# Substitutions in a nanobody designed against a Sporosarcina DUF1033 family protein

Target, a DUF1033 family protein from an unclassified Sporosarcina (possibly a single domain): MYEVVYMKADFEPWWMFEEWREYSVTSKTFTDSQSMQEHLQQLIEEMLPQFDYYEHRKGCFHAFWSDSEKHYCEGCEGDSQIYHGIIVLFNDRPNLS

Starting nanobody, numbered sequentially along the chain: QVQLVESGGGLVQAGGSLRLSCVVSGSDFELYPLGWYRQAPGKQRELVAAINDDGDLHYVDSVKGRFTISKDNAKKTVYLQMNSLKPEDTADYFCNLNDWYNAGKTVWGQGTQVTVSS

Predicted complex (target, then binder):
Amino acid sequence: MYEVVYMKADFEPWWMFEEWREYSVTSKTFTDSQSMQEHLQQLIEEMLPQFDYYEHRKGCFHAFWSDSEKHYCEGCEGDSQIYHGIIVLFNDRPNLS
Amino acid sequence: QVQLVESGGGLVQAGGSLRLSCVVSGSDFELYPLGWYRQAPGKQRELVAAINDDGDLHYVDSVKGRFTISKDNAKKTVYLQMNSLKPEDTADYFCNLNDWYNAGKTVWGQGTQVTVSS
């Protein structure tokens, strides 16, 4: 079972901190790799023009961000960078390549 | 089974330093993100610092420039060097390991108390 999770957080998706699912915006599951890859490709193509930066790690983590999108952190000494992340999972584990 | 054991906590004057250690057993230590969290009385547990297998470091803003996370893969130990300590740093400090190869489970230690007196 494949899952493509879109998330929005103040950390990159490859950290997968314990609460990372709380930052999930959308999630879609697939039984086959082909359908998953088509969805993933479409999502990446939609996101690339919206952000200044993109980084991809380990075949399954994608991060999109812009310097202008930050979150004011009450109790912190500054703003936190907001990341739009995609995580590809297979059987609840990162789909590493 | 994975076990984490923290040590190095104690009582220290404001402006002082402490080094926390967390020994990890029963895991492929090098493969997973490792972190330090803290929890003050009546507050939620919060991330302090993290280090991953790519060598990336992550710090919350309140500790940047004062705290340093590092690890020794041969000793399977993660460290938190805490300098310029403030009373606001008083908390129970926990290390964790994010074991996403084994069903995405996070493993926690029992914690070590840090008390910073003014």

All structures and binding effects are computed rather than measured, and they may be mistaken.

## Round 1: D56V

Binder Asp56, in CDR2, rests against target Trp15 and forms a salt bridge with target Arg57. With D56V, the binder is predicted to fall far short of the starting design, which remains the current lead. No reliable binding pose emerges. Valine cannot pair with arginine, so the lost charge is a likely cause.

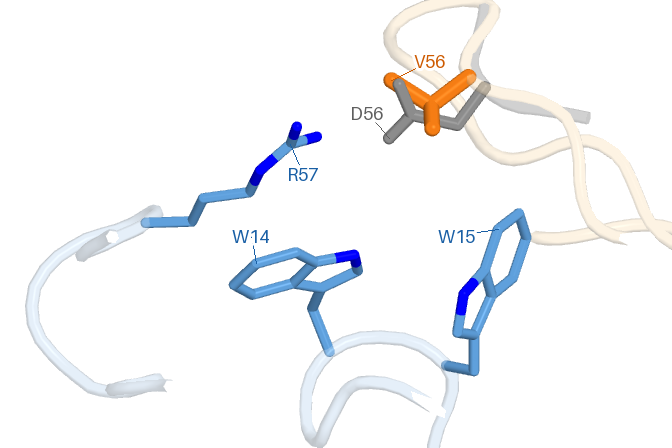
D56V near target Trp14, Trp15 and Arg57, with the old side chain gray, the new one orange and target residues blue. These views use one predicted model apiece and draw its polar contacts as dashes; only those that persist from model to model count as bonds in the text.

## Round 2: I51D

Binder Ile51, in CDR2, only grazes target Trp15. For predicted binding, I51D is harmful. Aspartate makes the same marginal contact, so the interface does not explain the loss. This position usually faces the nanobody core, where a charge may be unsettling.

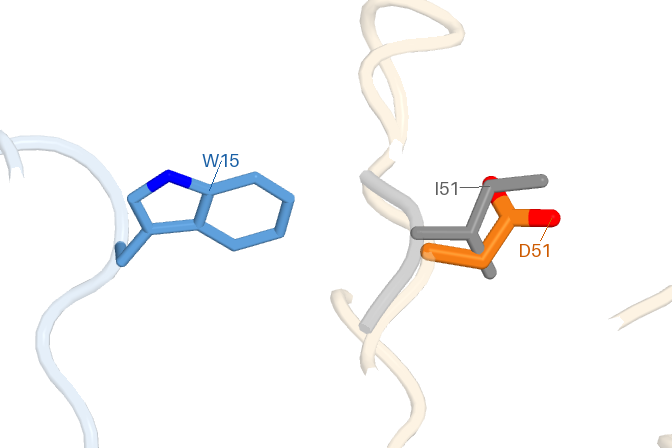
I51D beside target Trp15.

## Round 3: H58K

Binder His58, in CDR2, lies against target Trp15 and Phe17. The H58K variant is predicted to bind more strongly and becomes the current lead. Lysine keeps the aromatic contacts and adds a salt bridge to target Glu12, while binder Pro33 now meets Trp15. Its long aliphatic stem and charged tip appear to suit aromatic rings bordered by an acid.

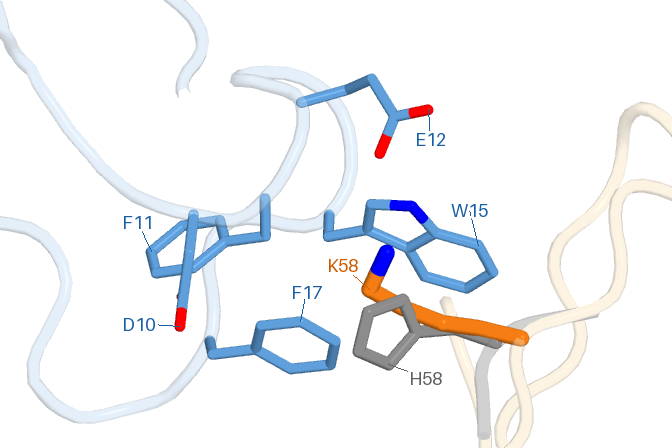
H58K with target Asp10, Phe11, Glu12, Trp15 and Phe17.

## Round 4: D53N/D56E

In CDR2, binder Asp53 pairs with target Lys58, and Asp56 engages target Trp15 and Arg57. Assessed together, D53N/D56E is predicted to underperform the current lead by a wide margin. Glu56 preserves the aspartate's contacts, but Asn53 finds no steady partner. Binder Asp54 also loses target Lys58, and CDR3 contacts with target Arg93 and Glu18 lapse. Neutralizing position 53 may be responsible, although the substitutions cannot be separated.

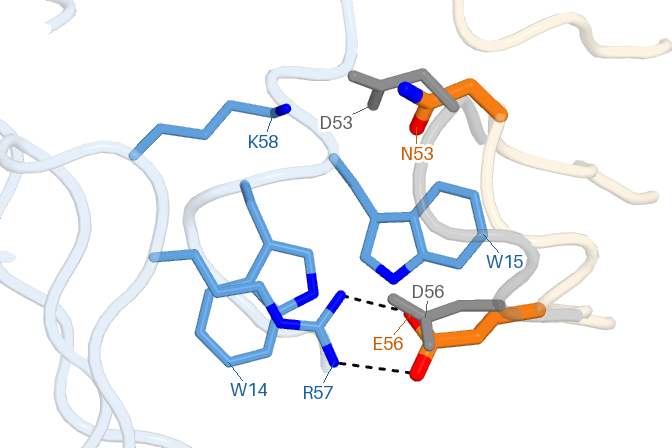
D53N/D56E with target Trp14, Trp15, Arg57 and Lys58.

## Round 5: D54I/Y101F

Binder Asp54 forms salt bridges with target Arg57 and Lys58. Tyr101, in CDR3, touches target Leu96 and hydrogen bonds through its backbone to target Arg93. D54I/Y101F is very damaging to modelled binding, and the complex cannot be placed with confidence. Removing an acid from beside basic residues seems more disruptive than removing a hydroxyl, but neither change is tested alone.

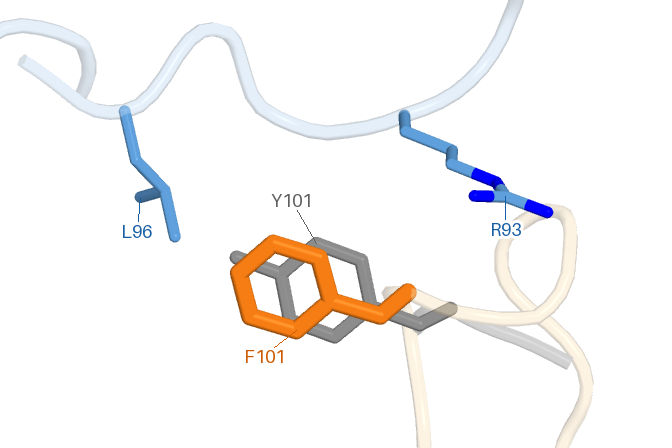
Y101F with target Arg93 and Leu96.

## Round 6: P33Y/L57A

Binder Pro33, in CDR1, contacts target Trp15, which Leu57 of CDR2 only brushes. The P33Y/L57A variant is expected to bind much less strongly. Ala57 stays peripheral, while Tyr33 keeps Trp15 and hydrogen bonds to the target Trp14 backbone. CDR3 gains contacts, but binder Asp54 loses its salt bridges and Asp56 leaves Trp15. The bulky tyrosine may displace CDR2, or the loop may miss the support of Leu57.

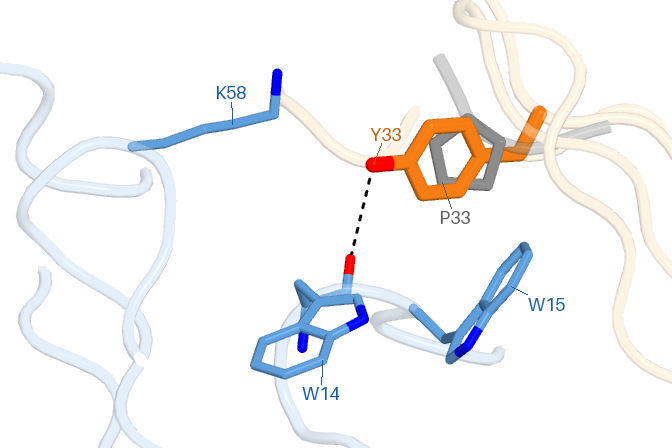
P33Y with target Trp14, Trp15 and Lys58.

## Round 7: N52M

Binder Asn52, in CDR2, sits against target Trp15. With N52M, the binder is expected to underperform the current lead. Methionine reaches target Trp14 as well, but binder Pro33 and Asp56 lose Trp15, and Asp54 loses target Lys58. The longer side chain seems to crowd its neighbors.

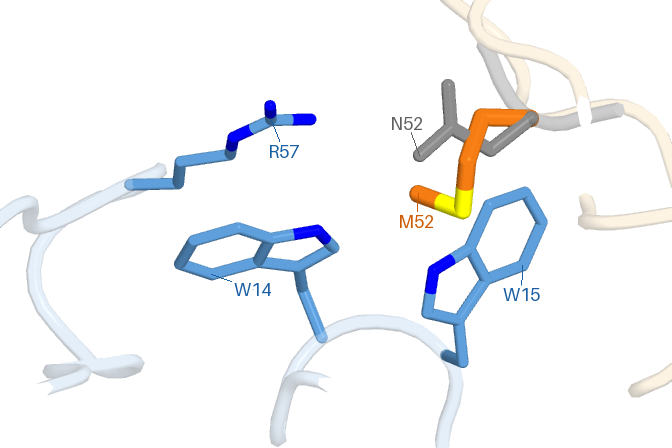
N52M with target Trp14, Trp15 and Arg57.

## Round 8: K58S

Binder Lys58 pairs with target Glu12 and lies along Trp15 and Phe17. K58S is detrimental to predicted binding. Serine retains only Trp15, consistent with this position benefiting from both reach and positive charge.

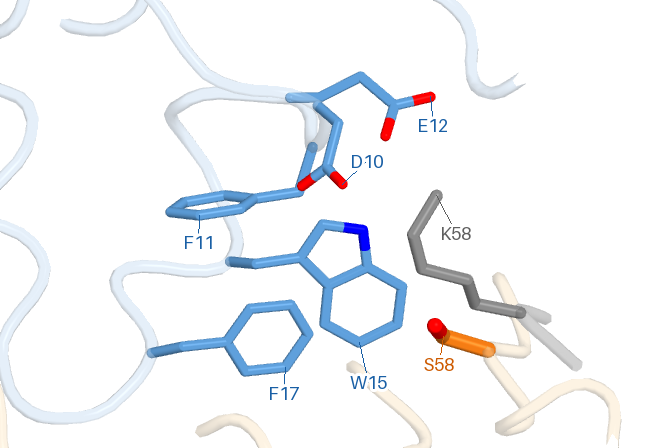
K58S with target Asp10, Phe11, Glu12, Trp15 and Phe17.

## Round 9: P33V

Binder Pro33 rests against target Trp15. The P33V variant is predicted to bind more tightly and is carried forward. Valine holds the same contact. Binder Lys58 gains a hydrogen bond to the target Asp10 backbone, Val60 meets target Cys76, and Trp100 meets target Leu96. Hydrogen bonds from binder Asn98 to Trp15 and from Tyr101 to Arg93 disappear. A compact hydrophobic residue may let the interface settle without the crowding suspected for tyrosine.

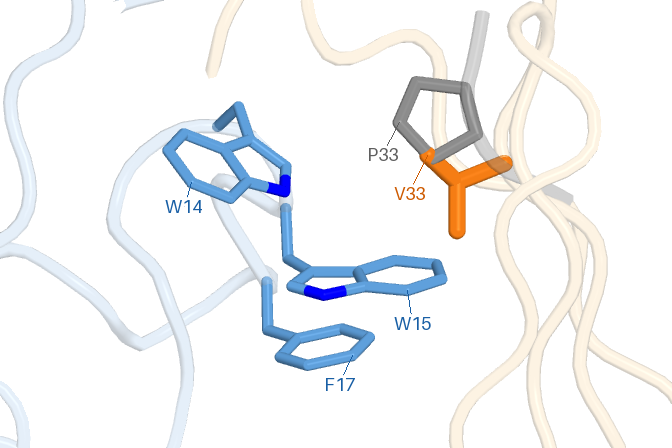
P33V with target Trp14, Trp15 and Phe17.

## Round 10: A50Y

Binder Ala50, in CDR2, touches target Trp15 and Phe17. On assessment of A50Y, the binder is predicted to trail the current lead badly. Tyrosine contacts the same rings, but framework Leu47 loses Phe17 and binder Lys58 loses target Phe11. There is apparently little room for a large side chain here.

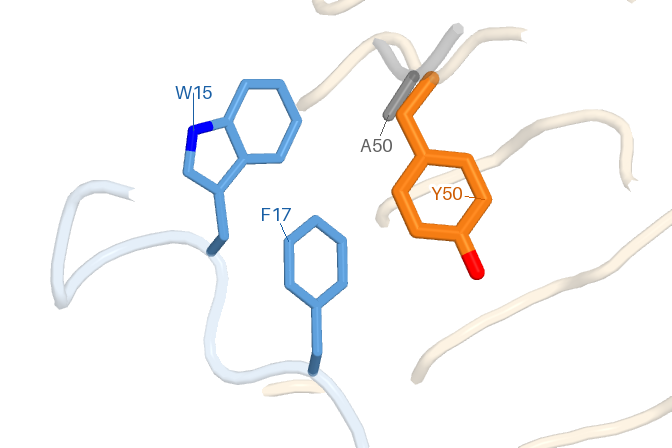
A50Y with target Trp15 and Phe17.

## Round 11: D54E

Binder Asp54 pairs with target Arg57 and Lys58. For computed binding, D54E is beneficial, and the variant becomes the current lead. Glutamate keeps the Arg57 salt bridge and lies against target Lys58. The contacts show no obvious gain, though the extra methylene may position the charge more comfortably.

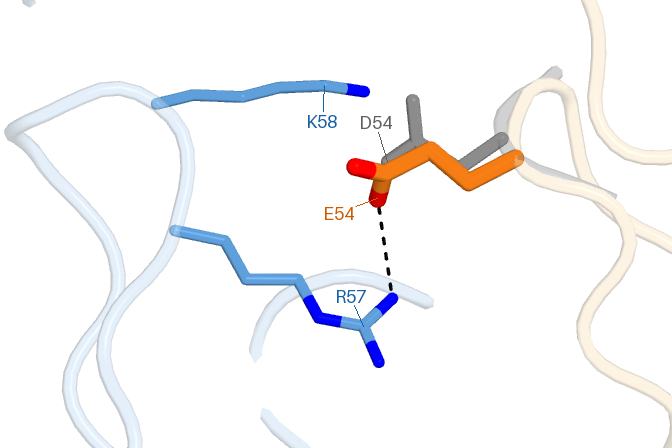
D54E with target Arg57 and Lys58.

## Round 12: D56W/W100R

Binder Asp56 engages target Trp15 and Arg57, while Trp100 of CDR3 covers target Met16, Lys58, Phe61, Pro94 and Leu96. The D56W/W100R variant is predicted to bind far more weakly, and no dependable pose is found. Either change could suffice: one removes the acid whose loss was costly in round 1, and the other puts a positive charge on a largely hydrophobic patch near target Lys58.

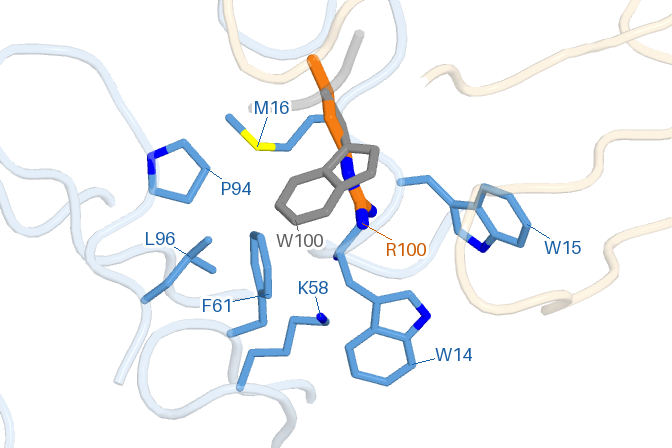
W100R with target Trp14, Trp15, Met16, Lys58, Phe61, Pro94 and Leu96.

## Round 13: T106H

Binder Thr106, in CDR3, touches and hydrogen bonds to target Glu18. With T106H, the binder performs worse than the current lead in the prediction. Histidine stays in contact but drops the hydrogen bond, a loss that binder Asn98 regaining the target Trp15 backbone apparently does not offset.

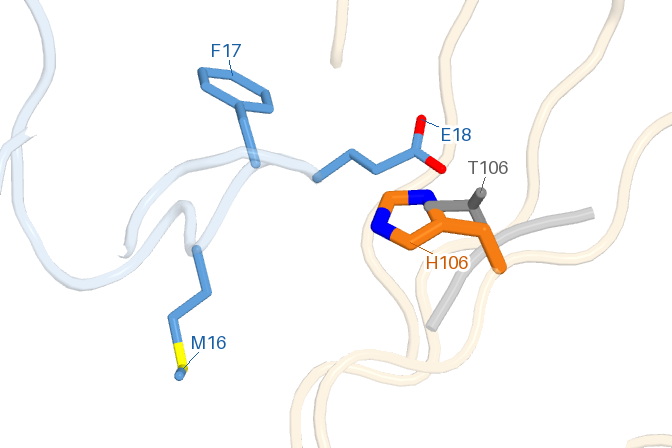
T106H with target Met16, Phe17 and Glu18.

## Round 14: W100S

Binder Trp100 spans the target patch of Met16, Lys58, Phe61, Pro94 and Leu96. W100S is harmful to modelled binding. Serine keeps only Met16, adding a hydrogen bond to its backbone. Binder Tyr101 shifts from target Arg93 toward Trp14, Met16 and Phe61, which may only partly replace the broad indole surface.

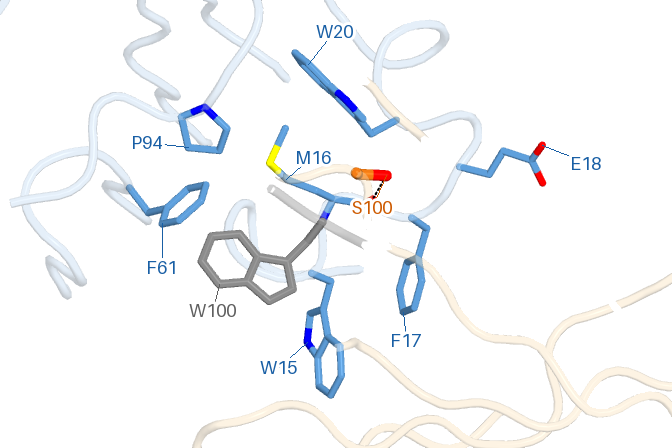
W100S with target Trp15, Met16, Phe17, Glu18, Trp20, Phe61 and Pro94.

## Round 15: T106S

Binder Thr106 offers its hydroxyl to target Glu18 and nestles against it. The T106S variant is expected to bind about as strongly, and the current lead is kept. Serine preserves the hydrogen bond with less packing, and backbone hydrogen bonds appear from binder Ser62 to target Cys76 and from Ala103 to target Trp20. Taken with T106H, this suggests that the hydroxyl matters more than the methyl group.

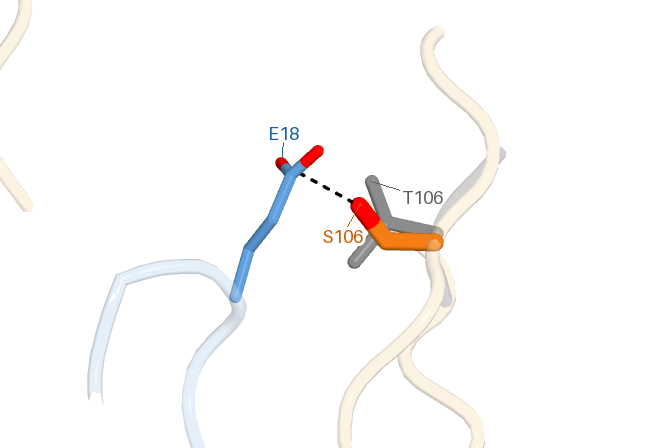
T106S with target Glu18.

## Round 16: Y101R/A103G

In CDR3, binder Tyr101 now lies against target Arg93, Pro94 and Leu96, and Ala103 skims target Trp20 and Asp92. With Y101R/A103G, the binder is predicted to outperform the current lead, and both substitutions are retained. Arg101 makes only glancing contact with Arg93 and Pro94, while the Gly103 backbone hydrogen bonds to Trp20. Glycine may let the loop approach more closely, but neither substitution can be credited alone.

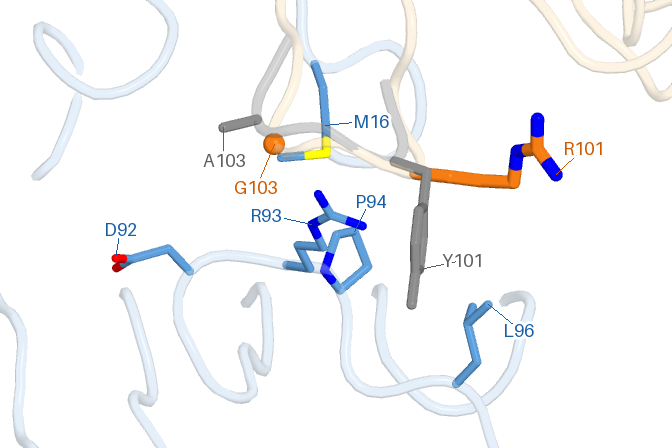
Y101R/A103G with target Met16, Asp92, Arg93, Pro94 and Leu96.

## The resulting design

The best design carries P33V/D54E/H58K/Y101R/A103G. It is predicted to bind far better than the starting nanobody, with a confidently modelled interface.

Final sequence: QVQLVESGGGLVQAGGSLRLSCVVSGSDFELYVLGWYRQAPGKQRELVAAINDEGDLKYVDSVKGRFTISKDNAKKTVYLQMNSLKPEDTADYFCNLNDWRNGGKTVWGQGTQVTVSS

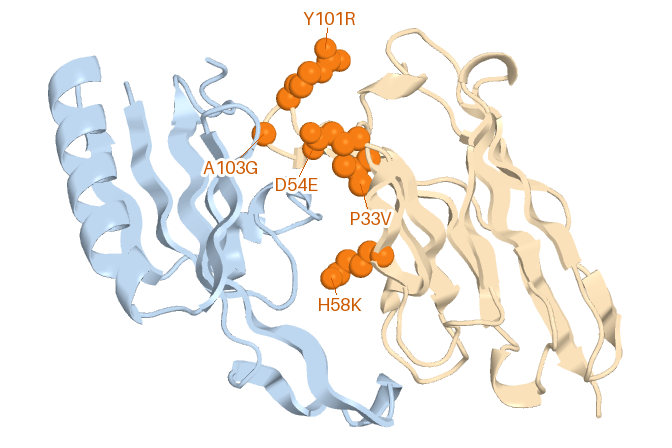
The final complex, with the target pale blue, the binder pale orange and side chains that differ from the start as orange spheres.

## What the predictions favor against this target

Target Trp15 and Phe17 form the center of the site. The predictions favor surrounding them with compact binder residues (Val33, Ala50 and Asn52), supported by framework Leu47. Binder position 58 is best served by lysine, which runs along the rings to target Glu12.

Target Arg57 and Lys58 call for acids in CDR2: Asp53, Glu54 and Asp56. Every variant lacking one of these charges fares far worse in the predictions, although only position 56 is tested in isolation.

In CDR3, the models prefer tryptophan at 100 for the patch around target Met16 and Phe61, and a small hydroxyl side chain at 106 for target Glu18, which framework Trp108 also contacts. Arg101 and Gly103 are favored as a pair, with Asn98, Asn102 and Gly103 hydrogen bonding to target Met16, Arg93 and Trp20, respectively.

The predictions argue against added bulk beside target Trp15, an acid at binder position 51, and serine at 58 or 100. A new contact is of little apparent use when it costs neighboring residues theirs.